# Designing a nanobody against a DUF5615 PIN-like protein

The target is a bacterial PIN-like protein of the DUF5615 family, possibly one domain of a larger chain.

Target sequence: MKFLIDECLSPDLVAIARRKGFYESTHITWLGLQSASDWTIVPRAVEDGYVIVTNNTTDFTSLVERETIHAGLVCLNIEPAHMSLNSQKCLFEYALEQLQGEEPINEVLDITLTDKGIRAVRYEWPSRS

Starting nanobody: QVQLVESGGGSVQAGGSLRLSCAASGSISSFYVLGWFRQAPGKEREGVAALDVKFNFPYYANSVKGRFTVSLDNAKNTVYLQMNSLKPEDTALYYCAATRSRIGLWLDPDKYDYWGQGTQVTVSA

Predicted starting complex, target first:
Amino acid sequence: MKFLIDECLSPDLVAIARRKGFYESTHITWLGLQSASDWTIVPRAVEDGYVIVTNNTTDFTSLVERETIHAGLVCLNIEPAHMSLNSQKCLFEYALEQLQGEEPINEVLDITLTDKGIRAVRYEWPSRS
Amino acid sequence: QVQLVESGGGSVQAGGSLRLSCAASGSISSFYVLGWFRQAPGKEREGVAALDVKFNFPYYANSVKGRFTVSLDNAKNTVYLQMNSLKPEDTALYYCAATRSRIGLWLDPDKYDYWGQGTQVTVSA
């Protein structure tokens, strides 16, 4: 399993993934794609077998929906008021623990800060019913 | 075998401030999450604030956001709750809690394994 960290999230998340044994994980900017549209990035990520990590749930769920098979989408829903390096790291480590080393093929793992803490929802996407 | 001991409770007029302390007998950095909870007479225990120890990331109940601050002093093995702009509805018995499990629901008391005995906070109108 390998992660592609979206450009709006810190490259420091790559270090977390690599410490957990996901050594091929990378950041959009390290692939030279910082100027590319999400429309360009998603098909490449799907073809190369990356689990995409983003804070832009709406756009990325719409884009992966077009793919027949995708390696998974991890959404870190952090409101701008709570966006920080530490909140990103905290939510990403929680997401990795929820995955337990299993690739979320054709699934979305949606991690959200709520009024009660961190909530994780995991569902098949696109929905089959 | 970790014990948590709260202190700093007392009586204060509305608009005042108090600082609660929670001292741990063992290494406080061995926990994943530290929490502050409160219970008013006739009410259920509710989460007030929590702190992810590794990332020093605080989380607050909406009722205390902007008024309360949680912090950690590793050297003193102590977590603090700074309570500003206190209101009569903040009157409660305040508890320190901790867990060695990485939990998602940080303000859920059922997720915590270690509890202090509590310290009383009374805010008069």
């Amino acid at each position: 399993m390998k992660f592609l960290i979206d450009e709006c999230l810190s490259p420091d998340l790559v270090a977390i993934a690599r410490r957990k044994g996901f050594y091929e994980s990378t950041h959009i900017t390290w692939l030279g794609l910082q100027s590319a549209s999400d429309w360009t990035i998603v098909p490449r990520a799907v073809e190369d077998g990356y689990v995409i990590v983003t804070n832009n749930t709406t756009d990325f769920t719409s884009l992966v929906e077009r793919e027949t098979i995708h390696a998974g989408l991890v959404c870190l829903n952090i409101e701008p008021a709570h966006m920080s390096l530490n909140s990103q790291k905290c939510l990403f480590e929680y997401a990795l623990e929820q995955l337990q080393g299993e690739e979320p093929i054709n699934e979305v793992l949606d991690i959200t800060l709520t009024d009660k803490g961190i909530r994780a929802v995991r569902y098949e996407w696109p929905s089959r019913s | 075998q970790v014990q948590l001991v709260e202190s700093g409770g007392g009586s204060v007029q509305a608009g005042g401030s108090l600082r609660l302390s929670c001292a741990a007998s063992g290494s406080i950095s061995s926990f994943y999450v530290l929490g502050w909870f409160r219970q008013a007479p006739g009410k259920e225990r509710e989460g007030v604030a929590a702190l992810d120890v590794k990332f020093n990331f605080p989380y607050y109940a909406n009722s205390v956001k902007g008024r309360f601050t949680v912090s950690l002093d590793n050297a003193k093995n102590t977590v603090y709750l700074q309570m500003n702009s206190l209101k009569p509805e903040d009157t409660a018995l305040y508890y320190c809690a901790a867990t060695r499990s990485r939990i998602g629901l940080w303000l859920d008391p059922d997720k915590y394994d270690y509890w202090g005995q509590g310290t009383q906070v009374t805010v008069s109108a």

The site combines a helical surface, including target Asn86, Cys90, Glu93 and Tyr94, with a loop and its flanking strands from Leu113 to Ile118. The nanobody meets it with its CDR2 and CDR3 loops. Numbering runs sequentially along each chain rather than following an antibody scheme.

Nothing here is measured in a lab: every structure and every effect is a computed prediction. Each design mutates the baseline, the best nanobody so far, and is compared with it.

## Design 1

Q: What does F55S do in CDR2?

A: It ranks lower and is dropped. Binder Phe55 lies against target Lys89, Cys90 and Glu93, with a backbone hydrogen bond to Asn86. The serine version has no reliable placement, suggesting that this baseline depends on the ring's packing.

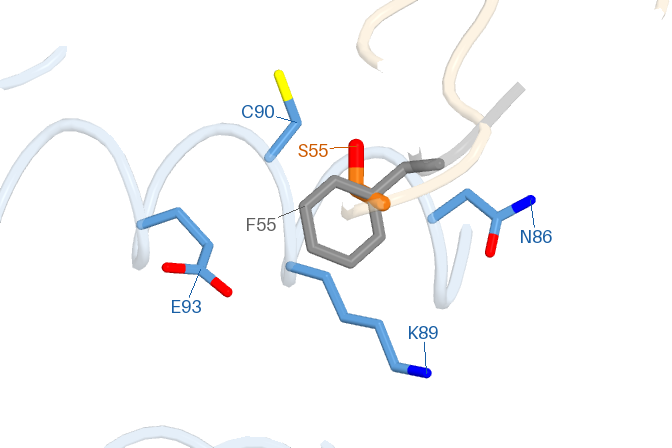
F55S beside target Asn86, Lys89, Cys90 and Glu93, with the old side chain gray, the new one orange and target residues blue. Dashes in these pictures mark polar contacts in a single prediction; some don't hold up in repeat predictions, and the text doesn't count them.

## Design 2

Q: How do F55Y and G104L fare together?

A: They score below the baseline, which stays. Tyrosine adds a hydroxyl to the binder's ring, while leucine adds bulk where CDR3's Gly104 hydrogen-bonds to target Ile118, backbone to backbone. Either could cause crowding, but the predicted complex is too uncertain to tell.

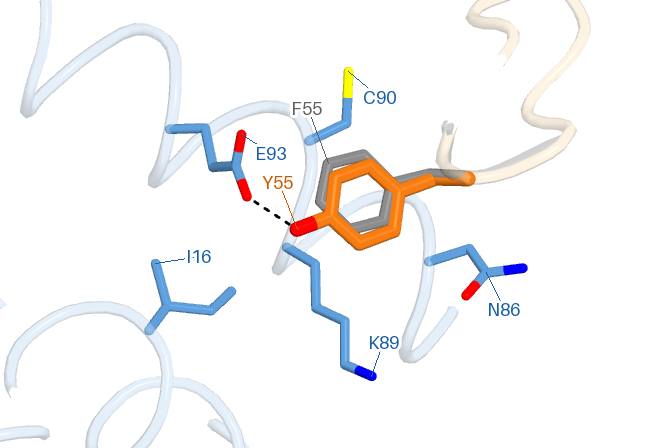
F55Y with target Asn86, Lys89, Cys90 and Glu93.

## Design 3

Q: What happens with D52I in CDR2 and R102I in CDR3?

A: The design ranks far higher and becomes the baseline. Binder Arg102 formed salt bridges with target Glu93 and Glu97; Ile102 instead nestles against Cys90, Tyr94 and Ile118. Binder Asp52 touched target Cys90, whereas Ile52 makes no consistent contact.

The nanobody shifts, bringing its Ile103 against target Tyr94 and its Trp106 against Lys116 and Gly117, while its Lys54 loses a salt bridge to Glu93. Removing charges near a largely nonpolar patch plausibly helps, though neither mutation is tested alone.

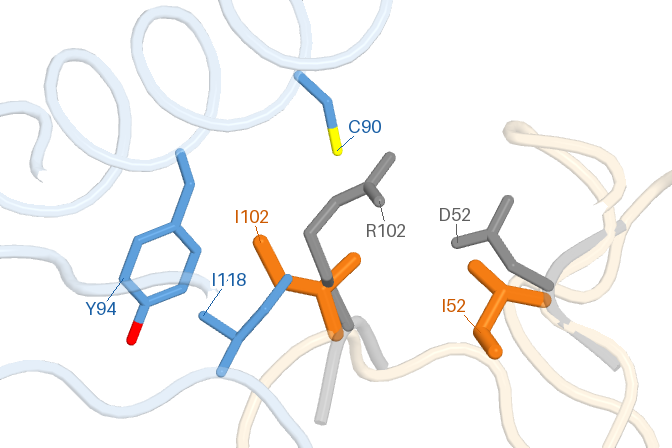
R102I and D52I near target Cys90, Tyr94 and Ile118.

## Design 4

Q: What is the effect of I103G, G104L and W106L in CDR3?

A: The design scores far below the baseline and is discarded. Binder Ile103 covered target Tyr94 and Ile118, Gly104 bonded to the Ile118 backbone, and Trp106 lay along Lys116 to Ile118, hydrogen-bonding to the loop. No dependable arrangement remains, perhaps because all these supports change at once.

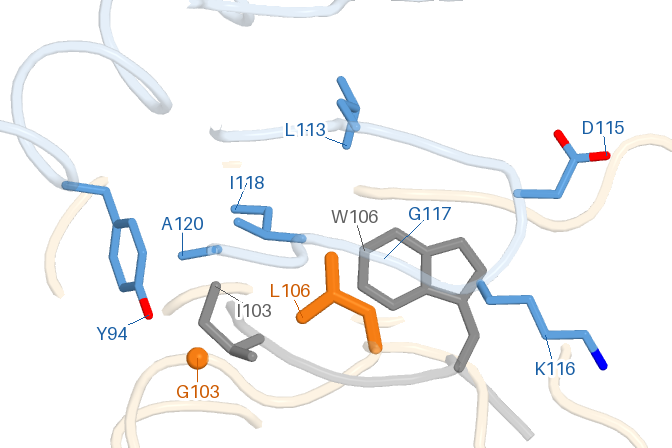
W106L and I103G with target Tyr94 and the Asp115 to Ile118 stretch.

## Design 5

Q: How does CDR3 respond to I103T and G104D?

A: The pair is expected to hurt and is not kept. Binder Thr103 only grazes target Tyr94. Asp104 keeps the backbone bond to target Ile118 and touches Tyr94, so a side chain can fit here. However, the nanobody moves, and its Ile102 leaves target Cys90 and Ile118. Polar groups probably suit this patch poorly, even though binder Lys54 regains its salt bridge.

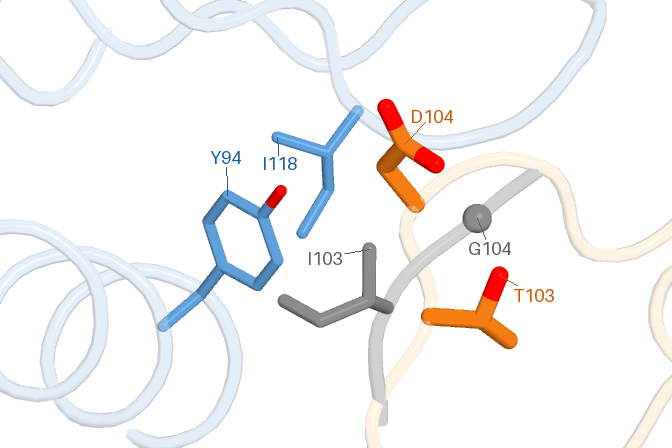
G104D and I103T beside target Tyr94 and Ile118.

## Design 6

Q: What follows from K54H, F55A and F57Y in CDR2?

A: The design ranks far lower, leaving the baseline in place. Binder His54 gains a hydrogen bond to target Glu93, but Ala55 loses the ring's packing on Asn86, Ser87, Cys90 and Leu113. Binder Tyr57 takes over part of that surface, leaving target His82. The new contacts apparently do not compensate.

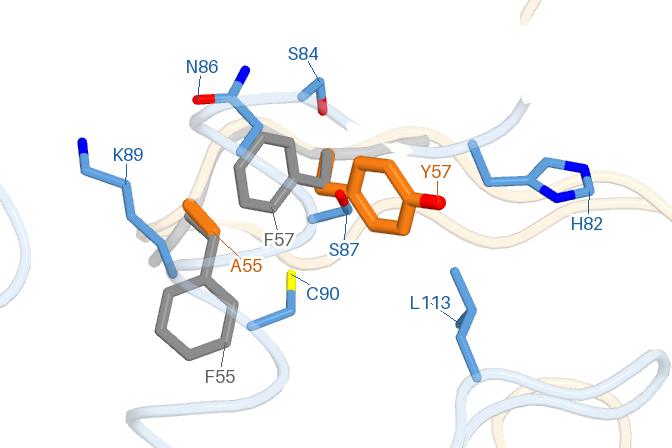
F55A and F57Y among target His82, Asn86, Ser87, Cys90 and Leu113.

## Design 7

Q: Where do Y59Q in CDR2 and I103L in CDR3 rank?

A: They rank lower, and both are dropped. Binder Tyr59 rested on target Asp115 and Lys116, while Gln59 merely brushes His82 and Asp115. Binder Leu103 keeps target Tyr94 and Ile118 and also reaches Arg119 and Ala120. Reduced packing on the target loop may outweigh that extra reach.

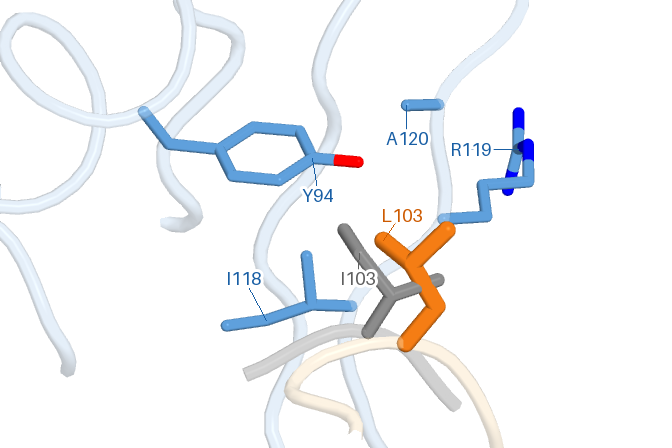
I103L with target Tyr94, Ile118, Arg119 and Ala120.

## Design 8

Q: What do F55G and F57Y do?

A: They score far below the baseline and are set aside, with no trustworthy docking predicted. Glycine removes the binder ring covering target Cys90 and Leu113 and may loosen CDR2. Tyrosine adds a hydroxyl to the ring that met target His82. Their effects cannot be separated.

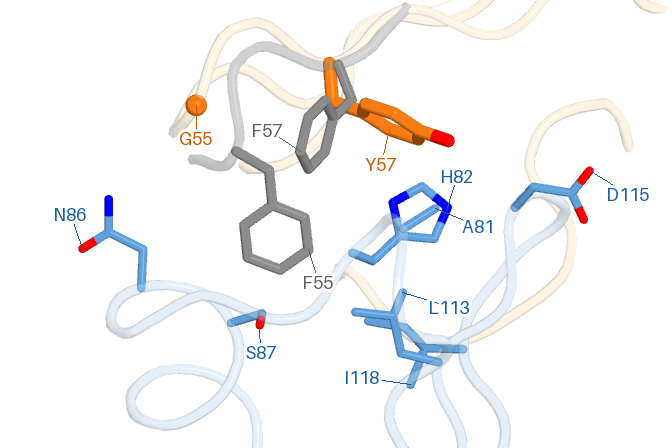
F55G and F57Y near target His82, Asn86, Ser87 and Leu113.

## Design 9

Q: What about I102L alone?

A: It is expected to help and joins the baseline. Binder Leu102 meets the same target residues as isoleucine: Cys90, Tyr94 and Ile118. Binder Lys54 also reaches target Cys90. Leucine branches farther from the backbone and may fit more comfortably, although the contacts barely distinguish the two.

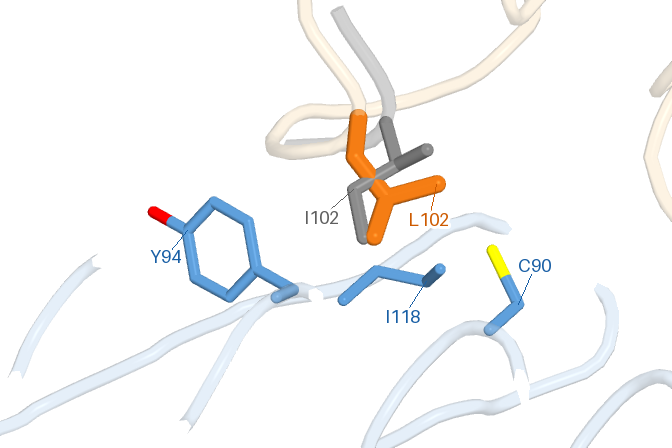
I102L against target Cys90, Tyr94 and Ile118.

## Design 10

Q: How does F55S fare alongside S101A in CDR3?

A: The design ranks higher, and both mutations carry forward. Binder Phe55 spanned target Asn86, Ser87, Cys90, Leu113 and Ile118; Ser55 sits against just Lys89 and Cys90. Binder position 101 makes no lasting contact before or after. The nanobody shifts, placing its Ile52 on target Cys90 and its Lys54 on Glu93, while its Leu102 leaves Ile118.

F55S hurt in Design 1, so its effect seems to depend on the surrounding sequence, which now includes Ile52, Ala101 and Leu102.

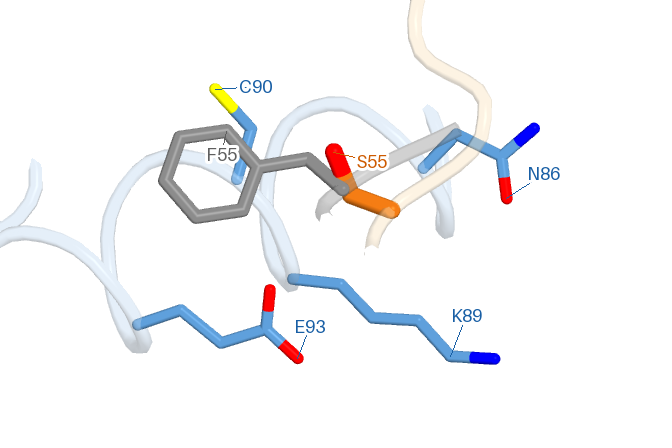
F55S near target Asn86, Lys89, Cys90 and Glu93.

## Design 11

Q: What comes of Y59K with G104I?

A: The pair ranks far lower and is rejected, with no convincing complex. Binder Tyr59 lay along the target loop, hydrogen-bonding to the backbone of Thr114, Asp115 and Lys116. Lysine could be repelled by target Lys116, and isoleucine could obstruct the backbone pairing with target Ile118.

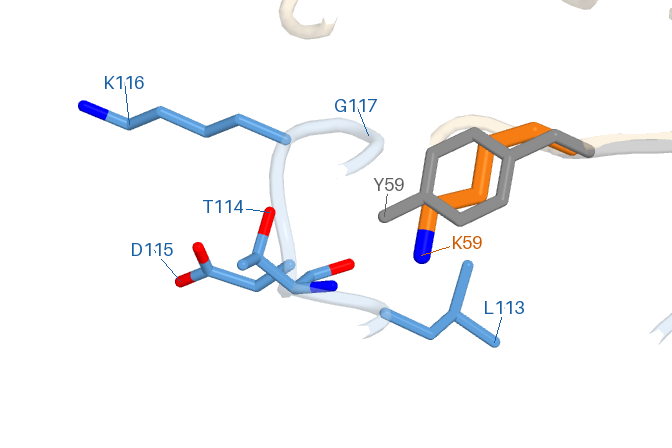
Y59K beside the target stretch from Leu113 to Gly117.

## Design 12

Q: What does L107F do in CDR3?

A: It ranks about level, so the baseline stands. Binder Leu107 skims target Lys116, and Phe107 only skims Asp115 and Lys116. Binder Tyr59 gains contact with target His82 but loses two hydrogen bonds to the loop, hinting that those bonds are dispensable.

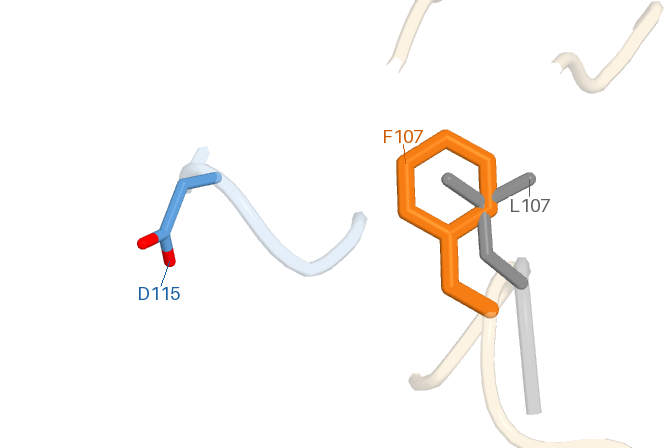
L107F near target Asp115.

## Design 13

Q: How do Y59L, L105E and L107F perform together?

A: They score above the baseline and replace it. Binder Leu59 gives up tyrosine's hydrogen bonds, keeping only contact with target Lys116. Binder Phe107 now rests on that lysine too, while Glu105 touches it more lightly than Leu105 did.

Nonpolar groups may suit the lysine's hydrocarbon stem, and glutamate may complement its charge, though no salt bridge appears. Since L107F alone was neutral, the gain probably needs at least one of the other mutations.

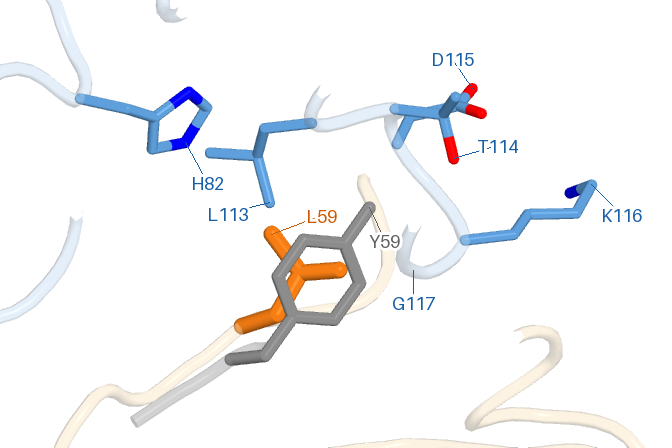
Y59L with target His82 and Leu113 to Gly117.

## Design 14

Q: What is the result of F57Y, E105Y and W106K?

A: The design ranks far lower and is abandoned, its placement unresolved. Binder Phe57 covered target Asn86, Ser87, Cys90 and Leu113, and Trp106 bridged Cys90, Leu113, Gly117 and Ile118, while Glu105 was peripheral. Putting a charge in tryptophan's nonpolar niche is a likely cause, but it is not isolated.

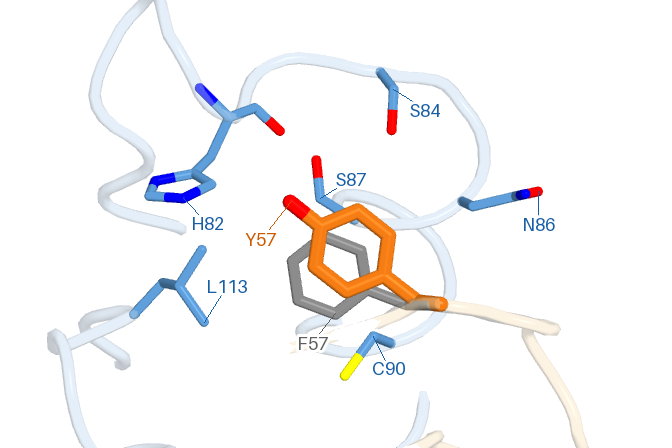
F57Y near target Asn86, Ser87, Cys90 and Leu113.

## Design 15

Q: How does CDR2 respond to N56L, F57E and L59M?

A: The design scores far below the baseline, which is retained. Binder Asn56 made a backbone hydrogen bond to target Asn86, and Leu59 leaned on Lys116. No credible complex emerges, perhaps because binder Glu57 brings a charge where a ring covered target Cys90 and Leu113.

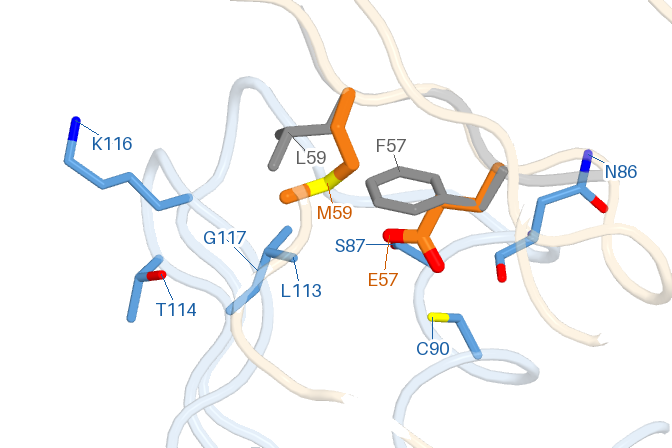
F57E and L59M with target Asn86, Cys90, Leu113 and Lys116.

## Design 16

Q: What happens with S55P and G104F?

A: The pair is expected to hurt greatly and is dropped. The nanobody's position becomes uncertain. Proline may distort CDR2 beside target Lys89 and Cys90, while phenylalanine may be too large where binder Gly104 pairs with target Ile118.

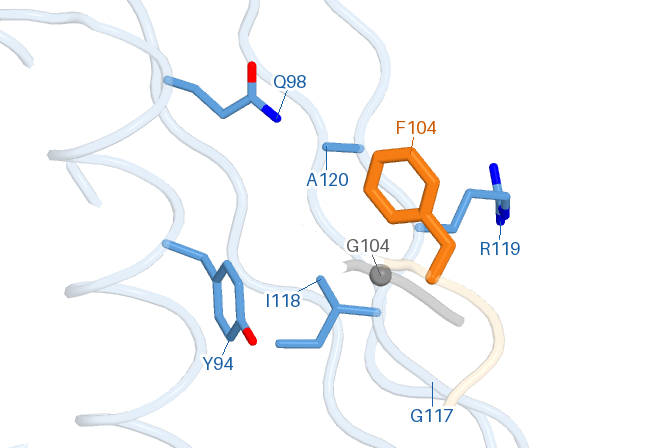
G104F near target Tyr94, Gln98 and Ile118.

## Design 17

Q: Where do S55Y and L102K leave the design?

A: It ranks lower, so the baseline holds. Binder Tyr55 packs more widely than serine and hydrogen-bonds to target Asn86 and Glu93. Binder Lys102 forms a salt bridge with target Glu97, but loses leucine's contact with Tyr94 and approaches the like-charged Lys20. Together with Design 3, this suggests that position 102 prefers nonpolar packing to a salt bridge.

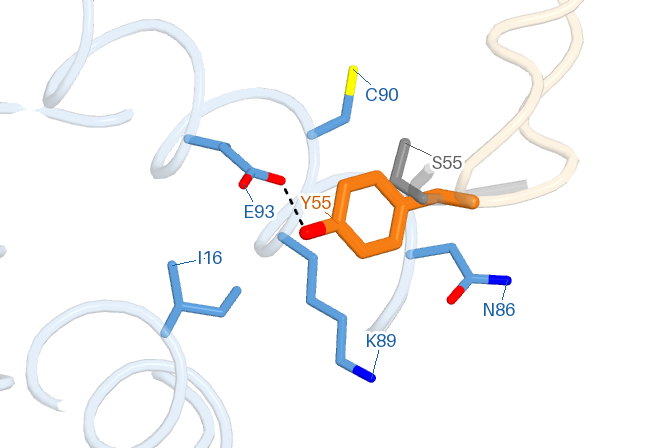
S55Y with target Asn86, Lys89, Cys90 and Glu93.

## What this target wants

Design 13 is the overall best, ranking far above the start with a confidently predicted interface. It carries D52I, F55S, Y59L, S101A, R102L, L105E and L107F.

Final nanobody: QVQLVESGGGSVQAGGSLRLSCAASGSISSFYVLGWFRQAPGKEREGVAALIVKSNFPLYANSVKGRFTVSLDNAKNTVYLQMNSLKPEDTALYYCAATRALIGEWFDPDKYDYWGQGTQVTVSA

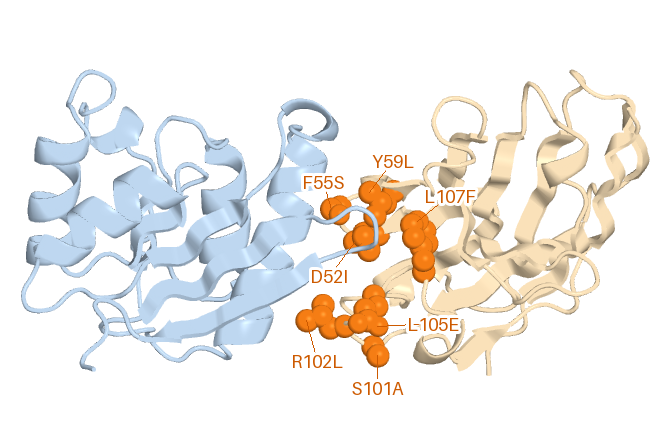
The final complex, with the target pale blue, the binder pale orange and side chains that differ from the start as orange spheres.

The predictions favor nonpolar cover for target Cys90, Leu113 and Ile118. Binder Phe57 and Trp106 supply most of it, with Ile52 also on Cys90. Binder position 102 does best as leucine, against target Tyr94, and Leu59 and Phe107 rest on target Lys116. Serine suits binder position 55 in the later sequence, though not in the starting one.

Backbone hydrogen bonds complete the modelled interface: binder Asn56 to target Asn86, Gly104 to Ile118, and Trp106 to Lys116. Every design replacing binder Phe57, Gly104 or Trp106 ranks lower, although always with other mutations present.

The predictions therefore favor keeping those residues, and avoiding bulk at binder position 104 and charge at 57, 102 or 106. Extra salt bridges or hydrogen bonds do not appear to repay lost nonpolar packing.